Interviewer: The target is 2-C-methyl-D-erythritol 2,4-cyclodiphosphate synthase from Bacillota: MSNKFSLSAIGQDSHRFVSTDDEKPLVLGGLTFEAEQGLEGNSDADVLLHALTNAISGITCIPILGDIADELCLKHKITDSSAYLEIALADLAEAGYELAHISFTVQAKKPKFLPIIEDIRKSIAKIVDLPKEHVMLTATSGENLTEVARGAGIEAFCIITVVPLESESYNS

The starting nanobody, numbered sequentially along its chain, is: QVQLVESGGALVQPGGSLRLSCAASGFPSKGLFMRWYRQAPGKEREWVAGMGSIRGTTSYEDSVKGRFTISRDDARNTVYLQMNSLKPEDTAVYYCNVLRATDYWGQGTQVTVSS

Designer: Every structure and outcome here is computed, and none is measured.

Interviewer: What is your best estimate of whether G52->R + I54->L strengthens, weakens or preserves binding?

Designer: It weakens it greatly, by this estimate. In the starting CDR2, G52 grazes target E86, while I54 rests against E86 and I127 and hydrogen-bonds to E86 through its backbone. The variant has no reliable placement. Arginine may not fit where glycine sat, but either mutation could be responsible.

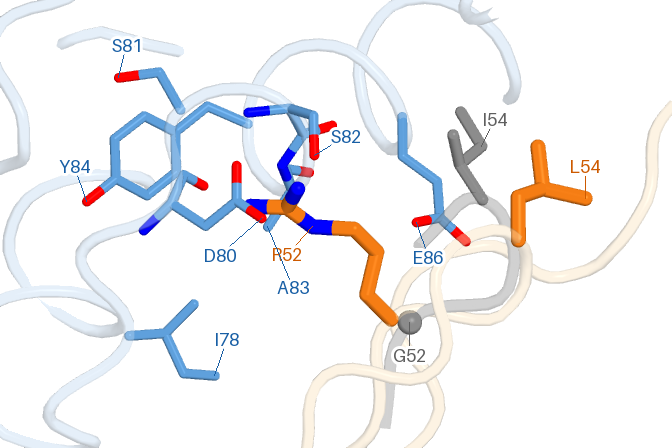
G52->R + I54->L overlaid on the earlier pose near target A83 and E86, with old side chains gray, new ones orange and target residues blue. In every panel, a dashed line is a polar contact in that particular model; the text follows the consensus of the predictions, so the two can differ.

Interviewer: Would S59->Y be considered affinity-maturing?

Designer: No, predicted affinity erodes sharply. This CDR2 serine hydrogen-bonds to the backbone of target H76 and touches I78. Tyrosine keeps I78 but trades that bond for one to target D80. Despite gains elsewhere, binder T57 loses its bond to D80 and binder I54 its bond to E86, suggesting that the ring disturbs CDR2's fit.

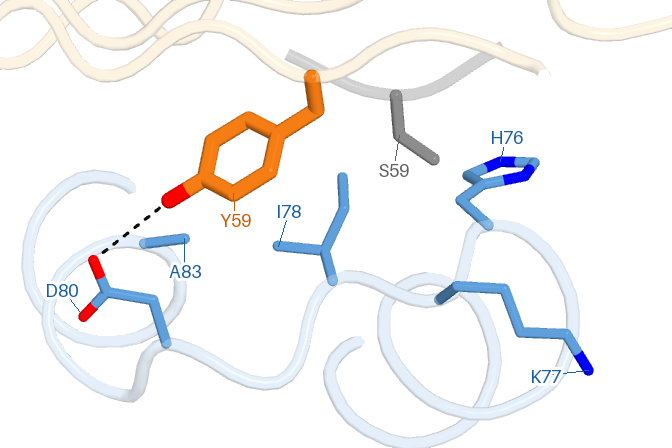
S59->Y beside target H76, I78 and D80.

Interviewer: What does G52->T + S59->R do to the strength of the complex?

Designer: It weakens it severely in the prediction. Small CDR2 residues beside target E86 and H76 both grow, and no dependable pose emerges. Crowding is plausible at either site.

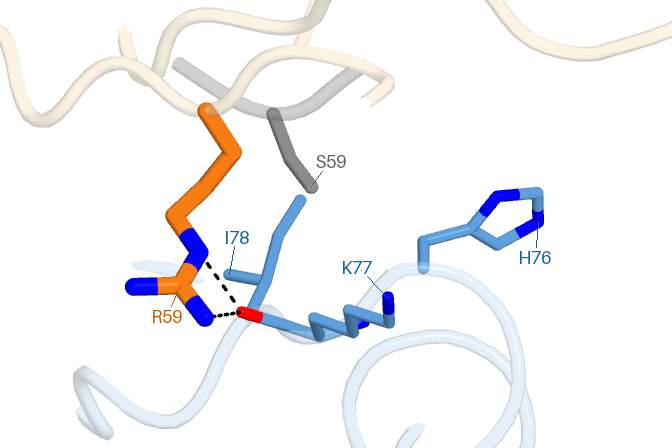
S59->R near target H76, K77 and I78.

Interviewer: Rate L32->K + F33->A + S59->N: helps, hurts or neutral?

Designer: It is predicted to hurt badly. In CDR1, L32 makes a backbone hydrogen bond to target E86, and F33 nestles among target L72, I78, A83 and E86. Alanine would leave that largely hydrophobic patch uncovered, but the variant cannot be placed reliably, and the other mutations may contribute.

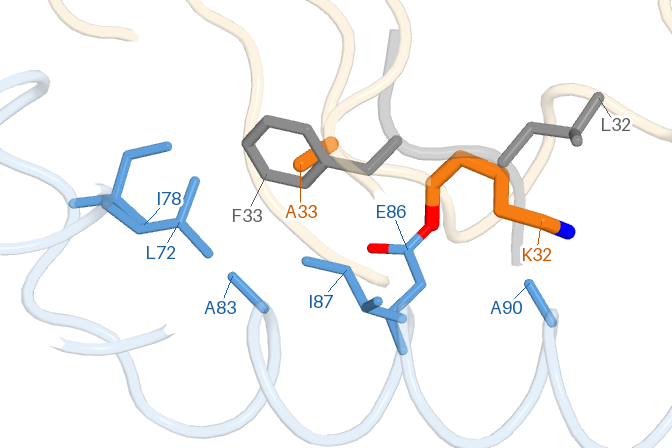
L32->K and F33->A near target L72, I78, A83 and E86.

Interviewer: Do you estimate that R55->Y strengthens, weakens or preserves binding?

Designer: It weakens it greatly, by this estimate. R55 in CDR2 hydrogen-bonds to the backbone of target G30, lies against G30 and S82, and forms a salt bridge with D80. Tyrosine leaves the pose uncertain, perhaps because a rigid ring suits this polar spot poorly.

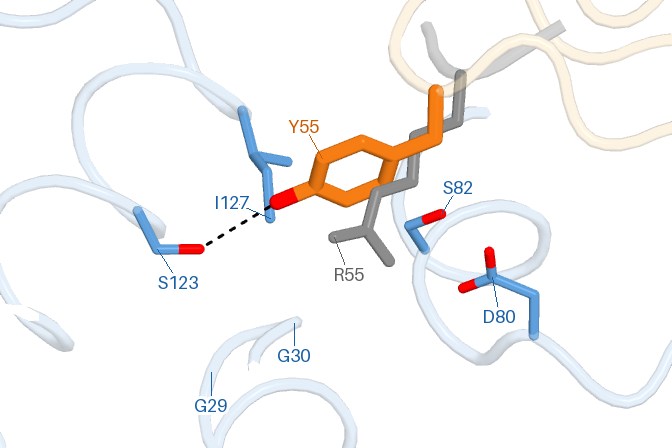
R55->Y near target G30, D80 and S82.

Interviewer: Does R35->K + I54->V mature affinity?

Designer: No, modelled affinity falls steeply. R35 in CDR1 forms a salt bridge with target E71, whereas the shorter lysine finds no lasting partner. Valine at 54 still touches target E86 and I127 but loses the backbone bond to E86. Either loss could matter.

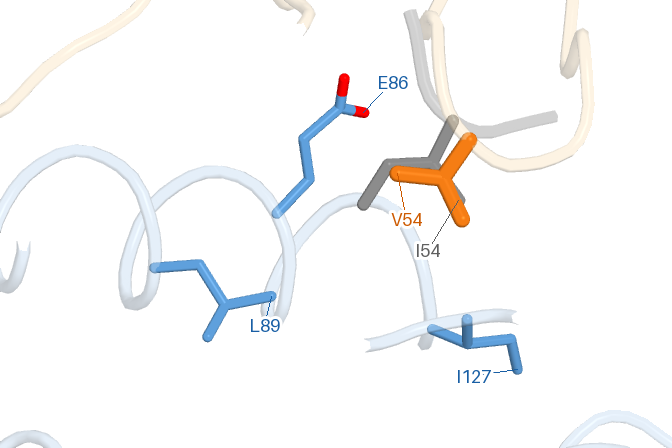
I54->V beside target E86, L89 and I127.

Interviewer: How does R55->Q affect the strength of the complex?

Designer: Nothing notable is predicted, so the start remains the running best. Glutamine keeps the contact with target S82 while giving up G30 and the D80 salt bridge. The charge therefore looks dispensable, and tyrosine's problem was more likely its shape.

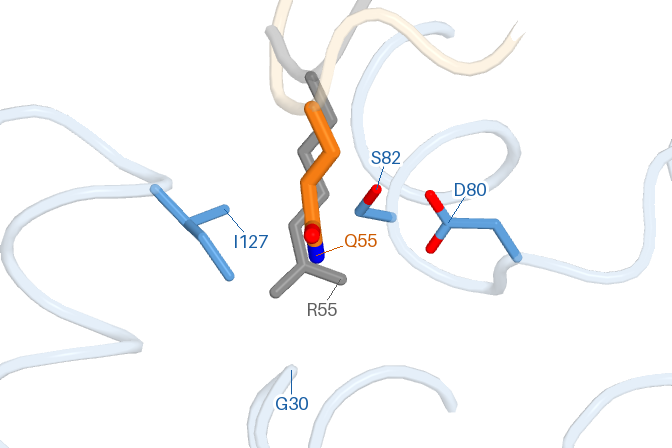
R55->Q near target G30, D80 and S82.

Interviewer: How do you rate F33->A + R55->P + A101->I?

Designer: It hurts greatly in the prediction, with no trustworthy pose. The binder loses its ring beside target L72 and I78, proline constrains CDR2, and a larger residue replaces the CDR3 alanine touching target I62. Their effects cannot be separated.

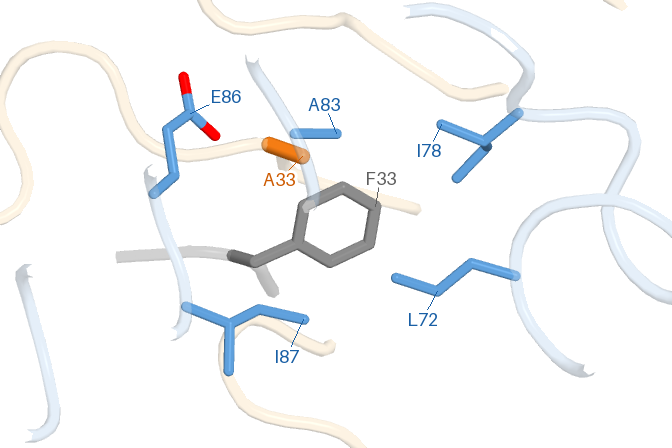
F33->A among target L72, I78, A83 and I87.

Interviewer: What is your estimate for G31->P + S53->Y + R55->L?

Designer: Binding weakens drastically, by this estimate. G31 in CDR1 only brushes target E86 and A90, but S53 in CDR2 hydrogen-bonds to E86 through both backbone and side chain. Tyrosine probably cannot copy that short reach, and leucine at 55 has no polar tip. With no settled pose, these remain guesses.

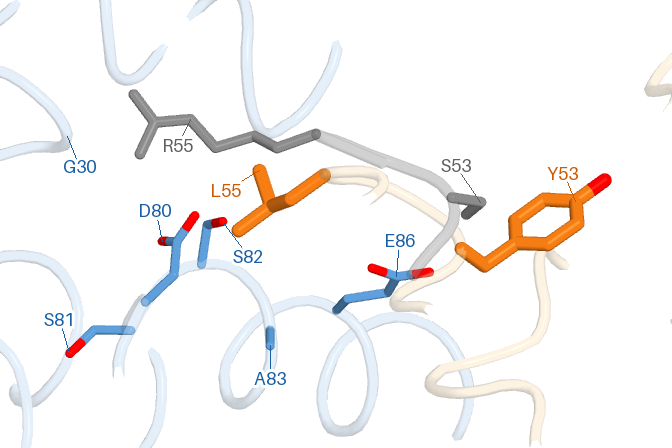
S53->Y and R55->L overlaid on the earlier pose near target G30, D80 and E86.

Interviewer: Would G31->S + I54->S count as affinity-maturing?

Designer: No, predicted affinity erodes. Serine at 31 stays as peripheral as glycine. Serine at 54 keeps the backbone bond to target E86 and the I127 contact, and adds a side-chain bond to E86. However, binder S53 loses its own side-chain bond there and binder F33 loses touch with E86, so the new bond may merely replace an old one.

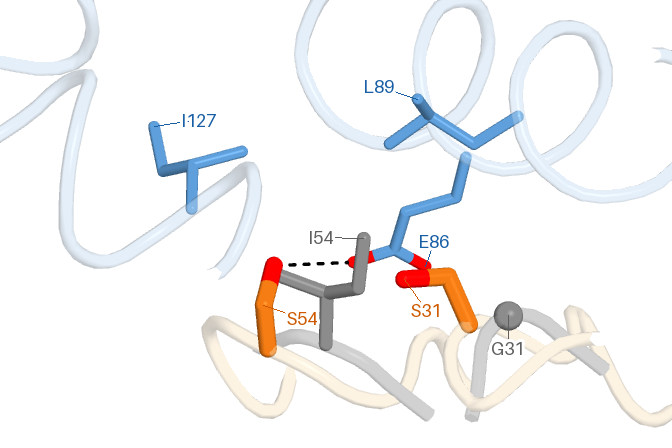
G31->S and I54->S near target E86, L89 and I127.

Interviewer: What does S53->W + I54->N + A101->K do to the complex?

Designer: It is predicted to weaken it severely, leaving no credible placement. Both CDR2 residues gripping target E86 change, and a charge replaces the alanine beside hydrophobic target I62. Any of these could be costly.

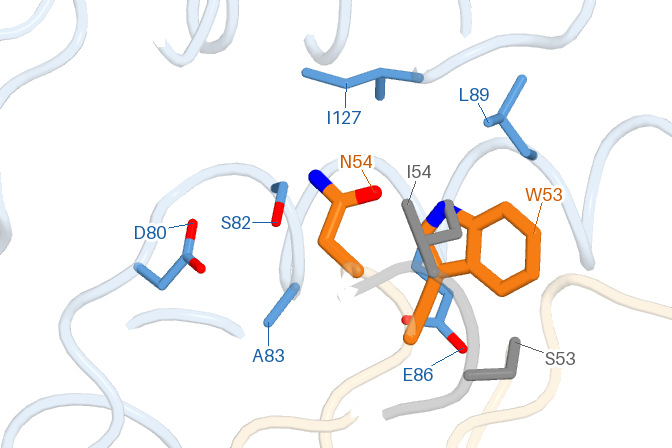
S53->W and I54->N overlaid on the earlier pose near target E86 and I127.

Interviewer: Rate P28->R: helps, hurts or neutral?

Designer: It helps in the prediction and becomes the running best. The CDR1 proline touches target A93. Arginine keeps that contact, lies along target E94 and hydrogen-bonds to its backbone. The added reach, or release from proline's rigidity, may explain the gain.

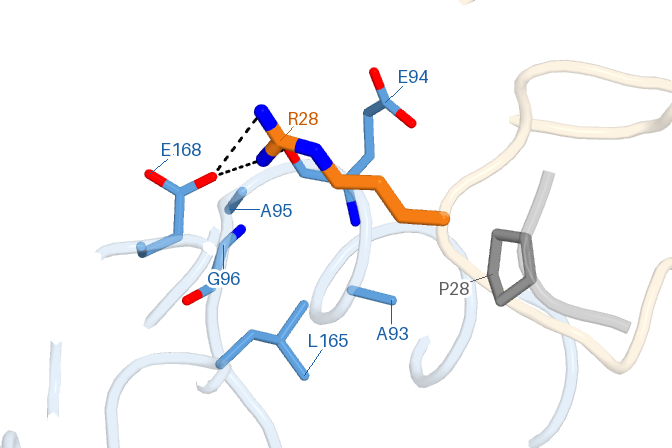
P28->R beside target A93 and E94.

Interviewer: Do you expect G31->Y + G52->A to strengthen, weaken or preserve binding?

Designer: It strengthens it, by this estimate, and both mutations join the running best. Each glycine only skimmed target E86. Now tyrosine lies against target E86 and L89, and alanine meets target A83, although binder R28 leaves A93. Both seem to fill unused space along the helix, so the credit belongs to the pair.

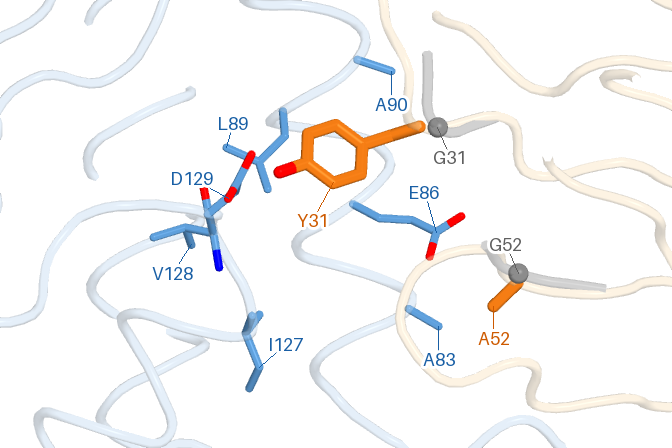
G31->Y and G52->A near target A83, E86 and L89.

Interviewer: Is R28->T + R55->K + L99->I affinity-maturing?

Designer: Yes, predicted affinity matures, and this is the new running best. Threonine gives up arginine's hold on target E94, only brushing it and A93. Lysine keeps the bond to target G30's backbone, and isoleucine in CDR3 touches target L72 and I87 as leucine did. Binder R100 settles against E94, but the contacts do not clearly explain the gain.

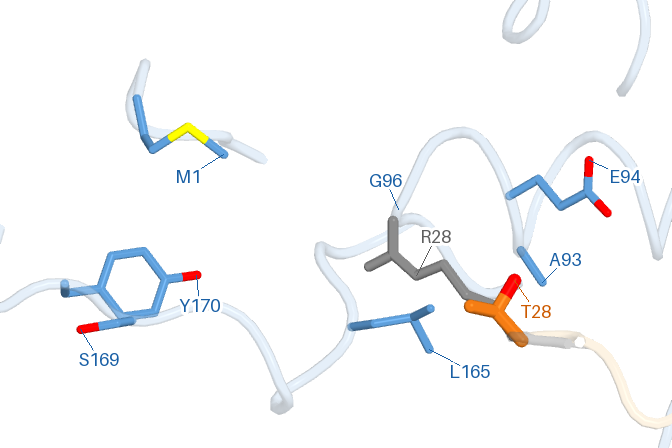
R28->T near target A93 and E94.

Interviewer: What does S29->I + I54->L do to the strength of the complex?

Designer: It weakens it greatly in the prediction, and the pose shifts. S29 in CDR1 touches target A90, while isoleucine there has no stable contact. Leucine at 54 retains target E86 and I127 but drops S82. Despite new contacts elsewhere, binder K30 loses its salt bridge to target D129, and binder F33 leaves A83 and E86. Either mutation might unseat the loops.

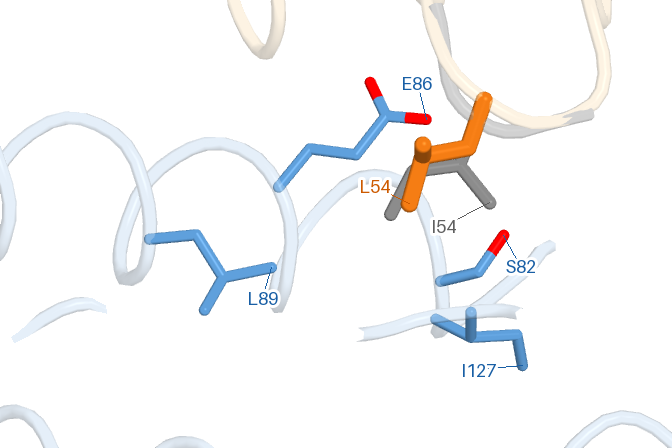
I54->L near target S82, E86 and I127.

Interviewer: How would you rate S29->G + F33->L + Y104->F?

Designer: It is predicted to hurt badly. Glycine gives up target A90, and phenylalanine at 104 in CDR3 loses a faint contact with target E94. Leucine at 33 keeps target A83 and I87 but no longer reaches L72, I78 or E86. That shrunken footprint is my main suspect, though it is not tested alone.

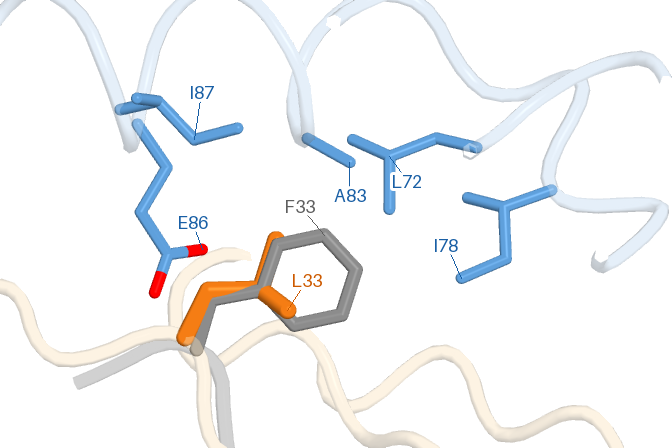
F33->L among target L72, I78, A83 and I87.

Interviewer: Does F33->Y + I99->L strengthen, weaken or preserve binding?

Designer: It weakens it, by this estimate. Leucine at 99 keeps the same target partners, L72 and I87. Tyrosine holds target L72, A83 and E86 but loses I78 and I87, and binder A52 leaves A83. The hydroxyl may sit poorly in this hydrophobic patch, though reversing the earlier mutation at 99 could also cost.

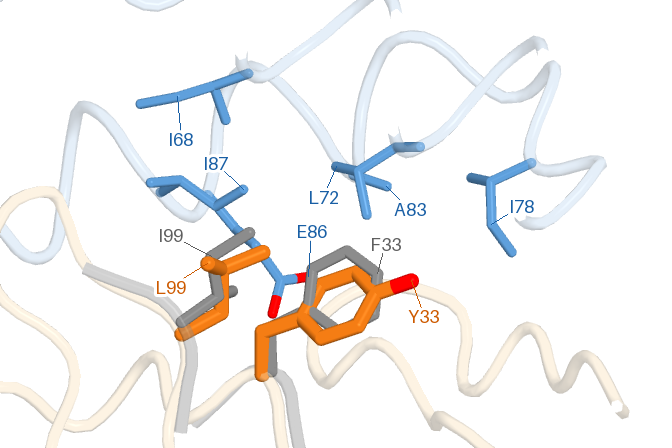
F33->Y + I99->L near target L72, I78 and I87.

Interviewer: Which design is best overall?

Designer: The one carrying P28->T + G31->Y + G52->A + R55->K + L99->I. It is predicted to bind far better than the start, with a confidently modelled interface: QVQLVESGGALVQPGGSLRLSCAASGFTSKYLFMRWYRQAPGKEREWVAGMASIKGTTSYEDSVKGRFTISRDDARNTVYLQMNSLKPEDTAVYYCNVIRATDYWGQGTQVTVSS

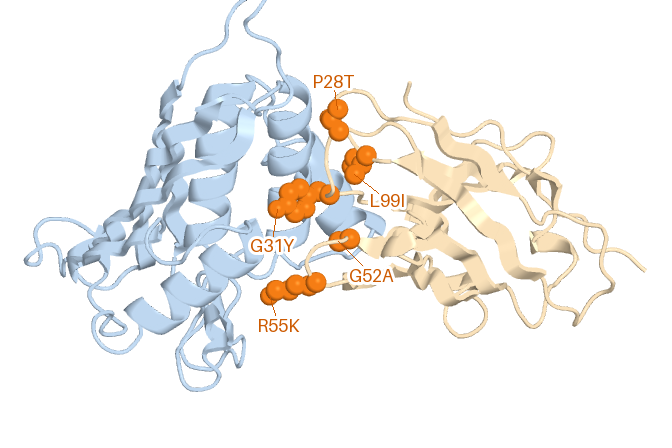
The final complex, with the target pale blue, the binder pale orange and side chains that differ from the start as orange spheres.

Interviewer: What does this target want from a binder?

Designer: The predictions favor hydrophobic cover over target L72, I78, A83 and I87, supplied by binder F33 and I99, with a small alanine at 52. They favor binder S53 and I54 hydrogen-bonding to target E86, with I54 also reaching I127, and Y31 lying against L89. Around that core, binder K30 and R100 pair with target D129 and E94, while small polar S59 and T57 bond to target H76 and D80. Binder position 55 appears to suit a flexible polar side chain, charged or not.

They disfavor tyrosine at binder position 55 or 59. Less certainly, since these mutations come only in combinations, they argue against bulk at 52 or 53 and against replacing S29, F33 or I54. Overall, they favor filling gaps along the target's E86 helix while keeping the existing hydrophobic contacts and hydrogen bonds to E86 in place.